Sequence edits in a minibinder against a DUF5642 domain-containing protein

The target is a DUF5642 domain-containing protein from the Parcubacteria group, and the sequence used here may represent a single domain of it. The binding site is formed mainly by two helical segments and an adjoining loop, which present a mixture of nonpolar and charged side chains.

Target sequence: MASIASLALAGFFLWTGTAGASEWAAQAPSPVLKAPETIFVRLTGYNAVPEQTDGDPHITASGAFSNPDVIAARSRDLADSLPFGTVIMLESPQKSNSCGFDTVDHLIGYRVIADTMHESKRKQVDIMFDTADTVLMEVSGNPQKATNPAVALGVCRVSIRVVGKIALKDIPATQAHLARLMNRALALR

The binder is a 63-residue minibinder with a helix and three strands.

Starting sequence: MEYRGKFEVEGKISLPEAVAAFEKMALEKFGVDDSWDIDIKVIPIKRYPDGTVLFAAEVVVSN

Folding the sequences together gives this model.
Amino acid sequence: MASIASLALAGFFLWTGTAGASEWAAQAPSPVLKAPETIFVRLTGYNAVPEQTDGDPHITASGAFSNPDVIAARSRDLADSLPFGTVIMLESPQKSNSCGFDTVDHLIGYRVIADTMHESKRKQVDIMFDTADTVLMEVSGNPQKATNPAVALGVCRVSIRVVGKIALKDIPATQAHLARLMNRALALR
Amino acid sequence: MEYRGKFEVEGKISLPEAVAAFEKMALEKFGVDDSWDIDIKVIPIKRYPDGTVLFAAEVVVSN
């Protein structure tokens, strides 16, 4: 089977493969192969305060170090669907005229659920944006204006794709690192 | 040993897809494989009205 070194080739069936494949797979985030039912949430965002963007560590409700680049919070009613450590991607199920998701989604990437929201929130996910980020947004159909991403987002109804799970101690500090880990794990399926 | 480069990719792709493209481009350009340490700093530069996004990155590979 030309695929043993690469049992790894497609990544599936590594359990029939070699010990080497299992060792590096043990360090990777685990992909979720069985997608749950579609989860729709309200998506909000806010800007990180300067102290947070200066690398000041934040201890989340999960006890993990977090950095706004890779963490998302969820409302408490979503704990069973989105337990801490769940890696998600946010998707617009269809274009929304009242929502700026399509204006800002290029800034979001993958997110790890590792924090909670105020107990009054339900079916909601919250994303922090860097205060230095801006996006271009038409105002009244006229000239594009540089706008704060959290303002441009507003409140959106989005769907959540669960793409994997990562141990809280292994959450990377940057979006690029998280994306590399998840992309590699998903390619192995 | 260390190599460093700047890259751009443009398309109707997500941020994670752009990161994957940058990794591939850097490994090819520098002639190294994925056993090297790779550090990617990615910046979304511009989103066009049709949904195309321009991403830029600086990639450092080292062993």

All structures and binding effects described here are inferred by computation, and none is measured.

In the starting model, the binder's helix places L15 against target G109 and Q175, P16 against target G109, Y110, A179 and N183, and V19 against target A176, A179 and R180. Binder E23 forms a salt bridge with target R180. On the binder's second strand, I38 and I40 also meet target R180, P44 lies against target H106 and L107, and R47 reaches the target helix around D102. Binder V53, on the third strand, touches target H106.

Each mutant is made from, and compared with, the parent sequence, meaning the best design up to that point. Edited positions always belong to the binder.

1. The edit is L to Q at position 15, in the helix, where leucine rests against target G109 and Q175. The predicted direction for binding is sharply downward. Glutamine keeps the contact with Q175 but loses G109, and the binder changes its placement on the target. A likely reason is that a polar amide, which is costly to remove from water, substitutes poorly for a hydrocarbon side chain on this patch. The parent sequence keeps L15.

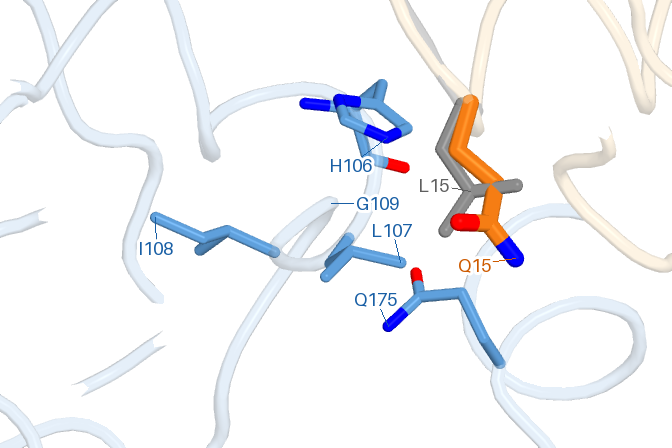
L to Q at binder position 15, with the old side chain in gray, the new one in orange, and target H106, L107, I108, G109 and Q175 in blue. The close-ups each come from a single predicted structure, whose polar contacts are dashed; the text counts only contacts that most of the models share.

2. This mutant changes R to N at position 47, on the second strand. The arginine forms a hydrogen bond to the backbone of target D102 and a salt bridge with D105, and it lies against D102, T103 and H106. Applied to this binder, the edit is predicted to be beneficial for binding. Asparagine retains target H106, touches V135 and L136, and hydrogen bonds to the L136 backbone. Elsewhere, binder K46 gains target L136 and binder P49 gains target Q144, while binder P16 loses target A179. Engagement of this neighboring patch may outweigh the lost salt bridge. The N47 mutant becomes the parent sequence.

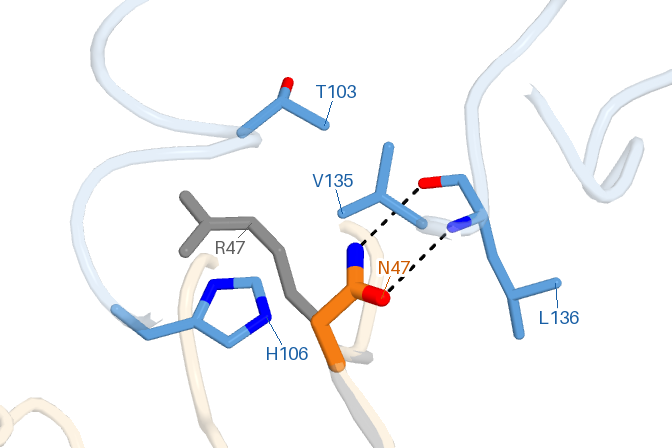
R to N at position 47, with the old binder laid onto the new pose beside target T103, H106, V135 and L136.

3. The edit is D to E at position 37, a second-strand residue with no consistent contact with the target. All told, the mutant is expected to bind about as strongly as the parent sequence. The binder settles somewhat differently in the model, but glutamate also finds no lasting partner. Keeping the charge while adding a methylene group probably matters little outside the interface. D37 is retained.

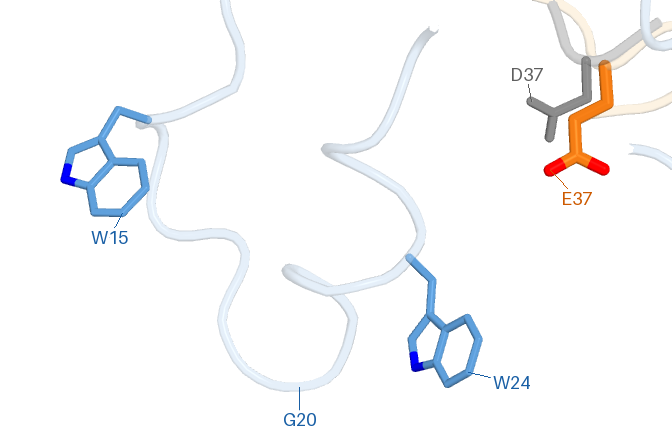
D to E at position 37, shown with target W15, G20 and W24.

4. This mutant changes P to V at position 44, where the proline ring on the second strand sits against target H106 and L107. Computed binding moves downward. Valine holds neither contact, although it is nonpolar and similar in size. This suggests that the shape of the ring, or the restraint it places on the backbone, brings this part of the strand against the target. The parent sequence keeps P44.

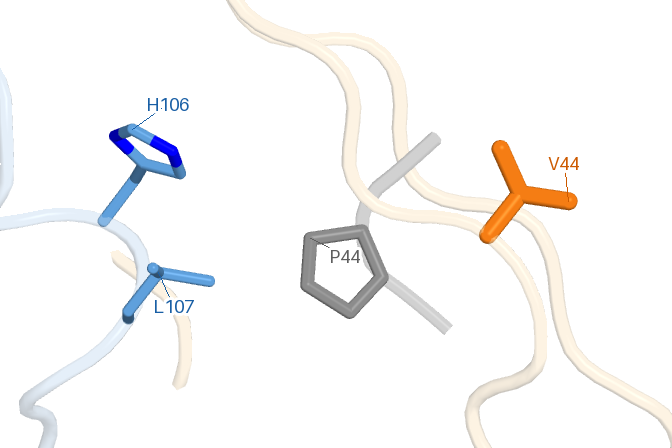
P to V at position 44, shown with target H106 and L107.

5. The edit is I to R at position 40, on the second strand, where isoleucine contacts target A176 and R180. In this binder, the edit is predicted to be highly detrimental to binding. The mutant cannot be placed reliably on the target, so its contacts are unknown. Isoleucine suits the methyl group of an alanine and the aliphatic stem of an arginine, and the edit plausibly removes that fit while bringing a positive charge close to target R180. I40 stays.

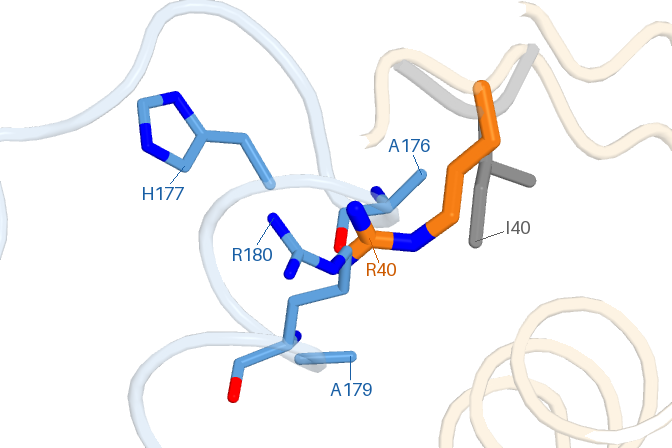
I to R at position 40, with the mutant laid onto the earlier pose near target A176, H177, A179 and R180.

6. This mutant combines two helix edits, L to I at position 15 and P to K at position 16. The leucine touches target G109 and Q175, while the proline lies against target G109 and Y110 and makes a backbone hydrogen bond with N183. Overall, the mutant is predicted to bind far more weakly. No dependable arrangement of the complex emerges. Branching near the backbone could disturb the fit at position 15, and a long, charged lysine could be hard to accommodate against the target loop, but the two effects cannot be separated. Neither edit is carried forward.

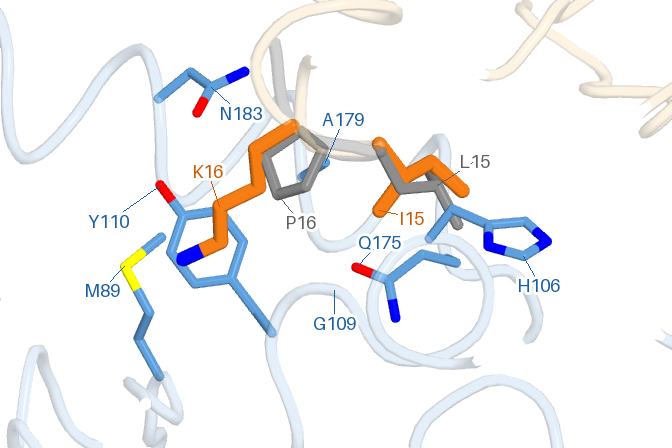
L to I at position 15 and P to K at position 16, laid onto the earlier pose with target residues including G109, Y110, Q175 and N183.

7. The edits are E to R at position 23, in the helix, and N to P at position 63, at the end of the third strand. In the parent sequence, the glutamate forms salt bridges with target R180 and R184, and the asparagine has no regular target partner. The predicted effect on binding points steeply downward, and the binder's placement becomes uncertain. Repulsion between the new arginine and the target arginines is a reasonable explanation, although a contribution from the terminal proline cannot be excluded. The parent sequence is unchanged.

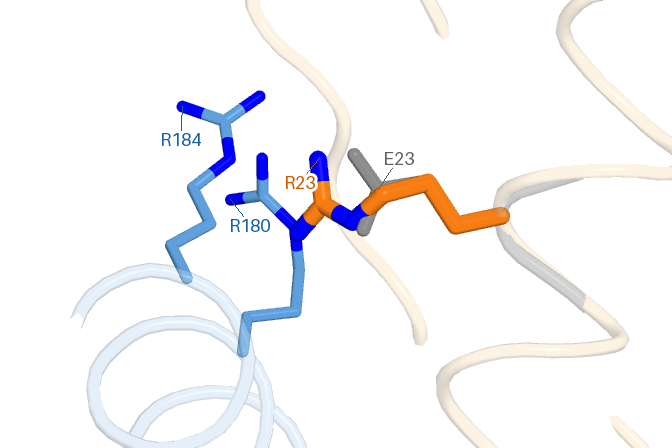
E to R at position 23, with the mutant laid onto the earlier pose beside target R180 and R184.

8. This mutant changes F to M at position 55, on the third strand, where the aromatic ring leans on target H106. The edit is predicted to be roughly neutral for binding. Methionine only grazes H106, which suggests that close contact from this position adds little, perhaps because other binder residues also meet that histidine. F55 is retained.

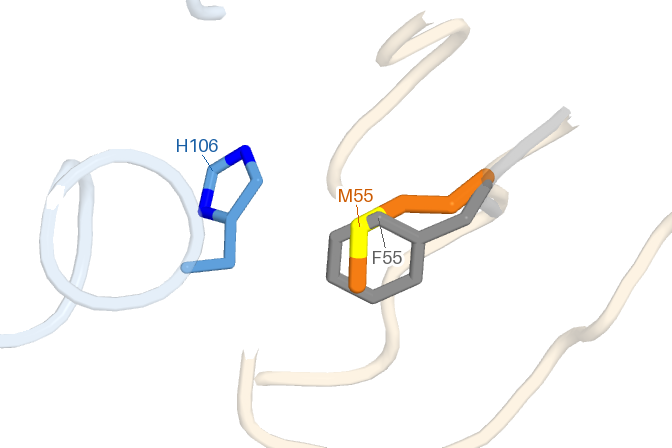
F to M at position 55, with the old binder laid onto the new pose next to target H106.

9. The edit is V to Y at position 42, a second-strand residue in marginal contact with target A176. All told, the modelled mutant binds much more weakly. Tyrosine makes fuller contact with A176, so the contacts alone do not account for the result. One possibility is that the large ring and its hydroxyl group fit poorly in a space suited to valine. The parent sequence keeps V42.

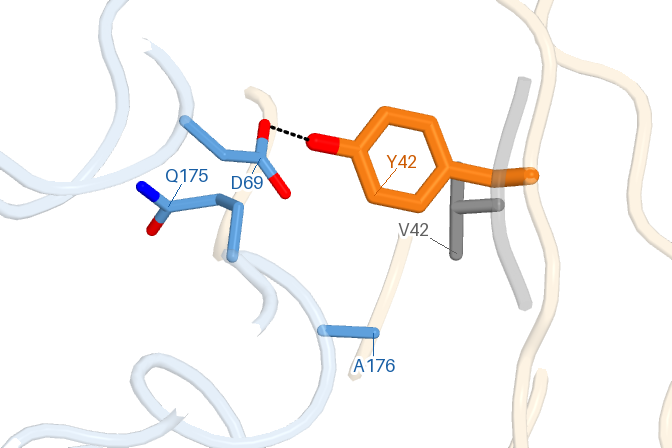
V to Y at position 42, shown with target D69, Q175 and A176.

10. This mutant changes E to Q at position 23, the helix residue that pairs with the charges of target R180 and R184. The direction of predicted binding is downward. Glutamine hydrogen bonds to R180, but the salt bridges disappear, the binder moves, and binder N47 loses its contact with target V135. Because glutamine is nearly the same size as glutamate, the comparison suggests that the negative charge itself is useful here. E23 stays.

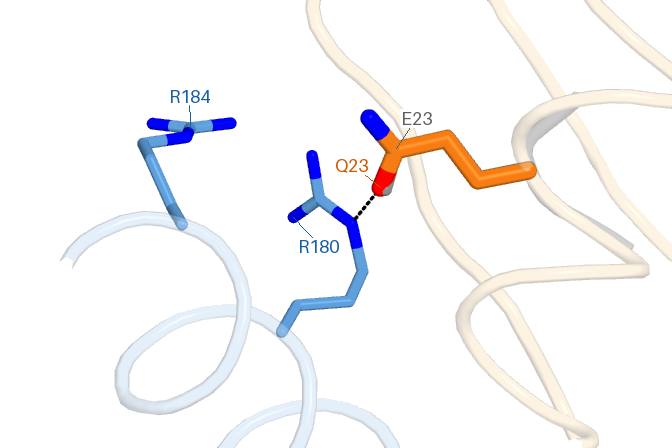
E to Q at position 23, shown with target R180 and R184.

11. The edit is E to D at position 2, on the first strand, where glutamate makes no persistent contact with the target. Applied to this binder, the edit is expected to be essentially neutral for binding. Aspartate is likewise unengaged, so shortening the side chain probably leaves the interface undisturbed. E2 is retained.

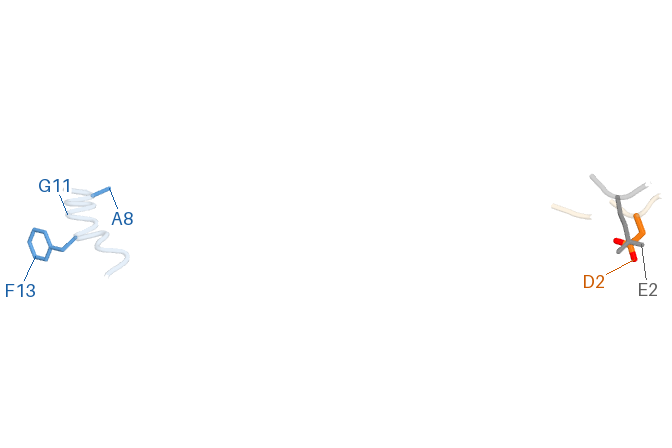
E to D at position 2, shown with target A8, G11 and F13.

12. This mutant changes N to K at position 47, on the second strand. The asparagine touches target H106, V135 and L136 and hydrogen bonds to the L136 backbone. On balance, the mutant is predicted to bind the target more strongly. Lysine keeps target H106, hydrogen bonds to the backbone of D102 and forms a salt bridge with D105. Binder L15 gains target L107, while the contacts of binder K46 with target L136 and binder P49 with target Q144 are lost. An amino group suits this acidic patch, but charge cannot be the whole reason, since the original arginine makes similar contacts and fares worse than asparagine. The smaller head of lysine may fit more easily, although the contacts do not settle the point. The K47 mutant becomes the parent sequence.

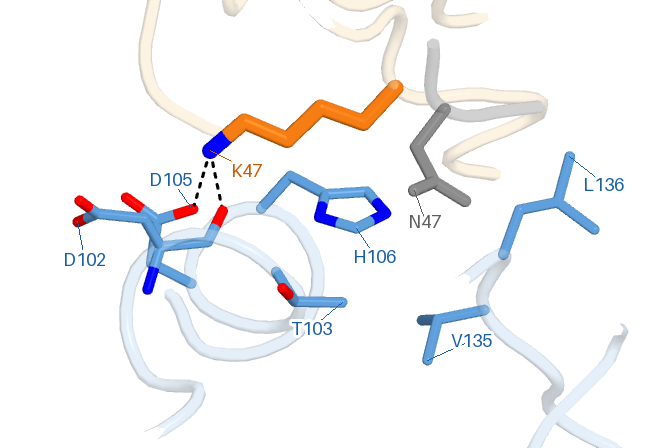
N to K at position 47, shown with target D102, T103, D105, H106, V135 and L136.

13. The edit is P to L at position 49, a loop residue with no sustained target contact in the parent sequence. Computed binding shows no clear move in either direction. Leucine reaches target E138, but a nonpolar side chain probably gains little from touching a charged residue at the rim of the site. P49 is retained.

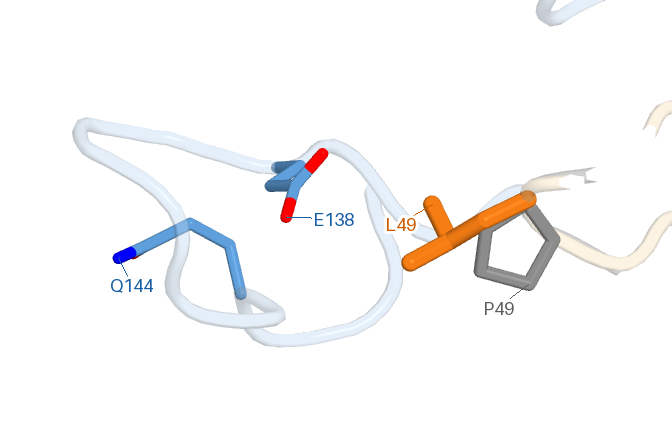
P to L at position 49, shown with target E138 and Q144.

14. This mutant combines L to E at position 15 with A to V at position 20, both in the helix. The leucine now rests against target L107, and the alanine only brushes target N183. Together, the edits are predicted to be strongly detrimental to binding. The model gives no trustworthy placement from which to read new contacts. A carboxylate facing target L107 would be unfavorable, in line with the result for glutamine in mutant 1, but valine is bulkier and less suited to a helix than alanine and may also contribute. Neither edit is carried forward.

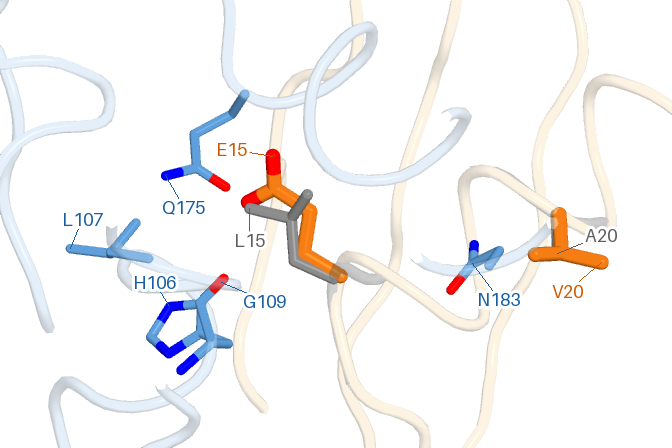
L to E at position 15 and A to V at position 20, laid onto the earlier pose with target H106, L107, G109, Q175 and N183.

15. The edit is V to I at position 59, a third-strand residue that does not engage the target. All told, the mutant is expected to bind much as the parent sequence does. Isoleucine also stays clear of the target, and since both side chains are branched, nonpolar and common in strands, the fold probably accepts either. V59 stays.

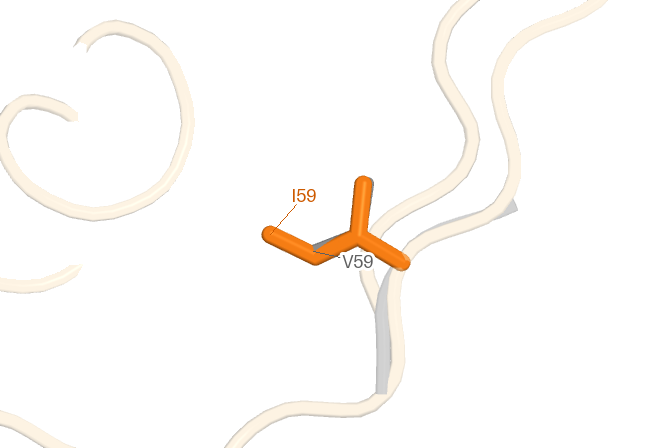
V to I at position 59, with no target residue near enough to be drawn.

16. This mutant changes F to Y at position 55, on the third strand, where phenylalanine now makes only glancing contact with target H106. Predicted binding stays about level. Tyrosine touches H106 just as lightly, and its hydroxyl group gains no evident partner. Together with mutant 8, this suggests that the position tolerates several large, mostly nonpolar side chains. F55 is retained.

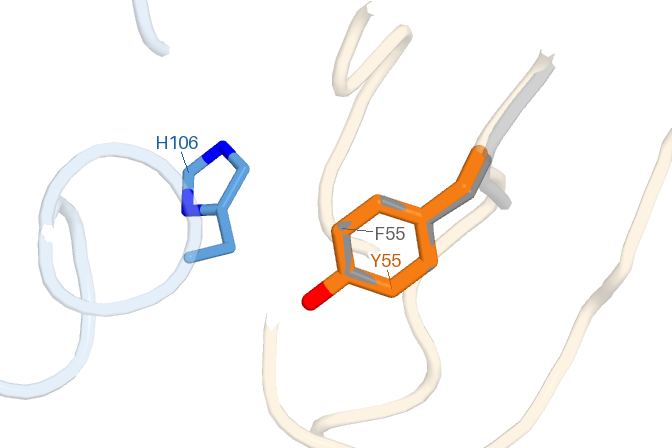
F to Y at position 55, shown with target H106.

17. The edits are D to E at position 39 and I to K at position 43, both on the second strand and neither in regular contact with the target. Applied to this binder, the pair is predicted to be beneficial for binding. Neither new side chain takes up a lasting contact, but binder P44 regains a firm contact with target H106. The effect may be indirect, since glutamate generally suits a strand better than aspartate and lysine changes the surface charge. Contacts at the edited positions do not explain the gain, and neither edit can be credited alone. Both enter the parent sequence.

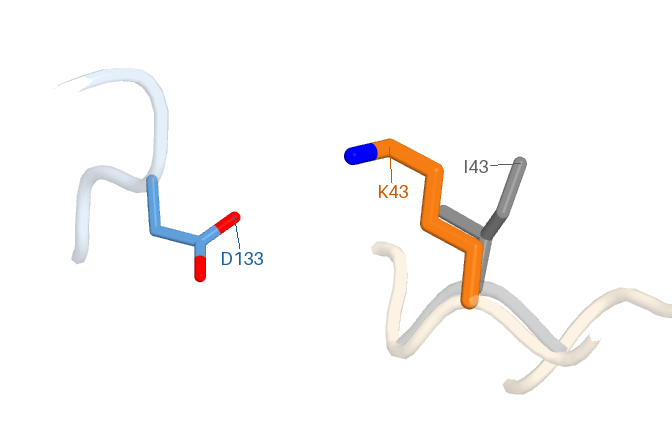
I to K at position 43, shown with target D133.

18. This mutant changes K to E at position 46, on the second strand, where lysine skims target H106. Overall, the modelled mutant binds about as well as the parent sequence. Glutamate makes faint contact with target L136, and binder L15 picks up target G109. Tolerance of a charge reversal suggests that this side chain contributes little to the interface. K46 is retained.

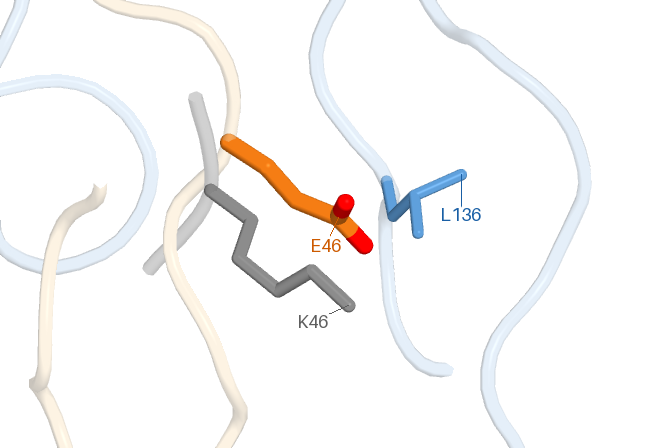
K to E at position 46, shown with target L136.

The best design overall is mutant 17. It differs from the start by D to E at position 39, I to K at position 43 and R to K at position 47, the last reached by way of asparagine. It is predicted to bind far better than the starting design, and its interface is modelled with confidence.

Final sequence: MEYRGKFEVEGKISLPEAVAAFEKMALEKFGVDDSWDIEIKVKPIKKYPDGTVLFAAEVVVSN

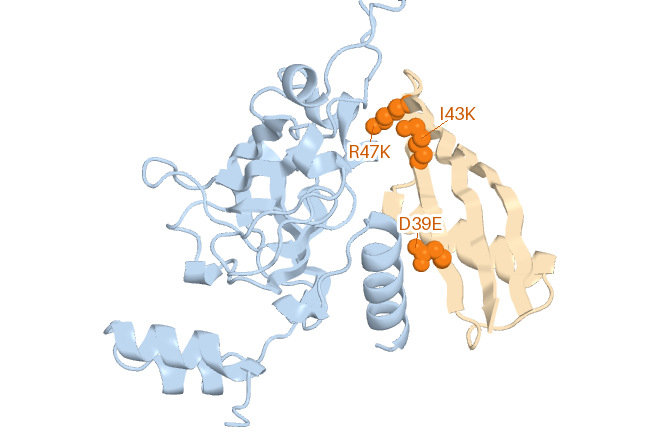
The whole final complex, with the target in pale blue, the binder in pale orange and the side chains that differ from the start as orange spheres.

The predictions favor a binder with a closely fitted nonpolar center. In the final model, binder L15 meets target L107, binder P16 covers target G109, Y110 and A179, and binder V19 and I40 lie against target A176 and R180. Binder P44 and V53 contact target H106, with proline preferred over valine at position 44. Backbone hydrogen bonds join binder P16 to target N183 and binder I38 to target R180. The roles of V19, I38 and V53 rest on modelled contacts alone, and P16 is edited only alongside its neighbor.

Around this center, the predictions favor an acidic side chain at binder position 23, facing target R180 and R184, and lysine in particular at position 47, facing target D102 and D105. They also favor binder E39 and K43 as a pair, and are largely indifferent to the edits tried at positions 2, 37, 46, 49, 55 and 59. They argue against a polar side chain at position 15, arginine at position 40, a bulky ring such as tyrosine at position 42, and loss of the negative charge at position 23.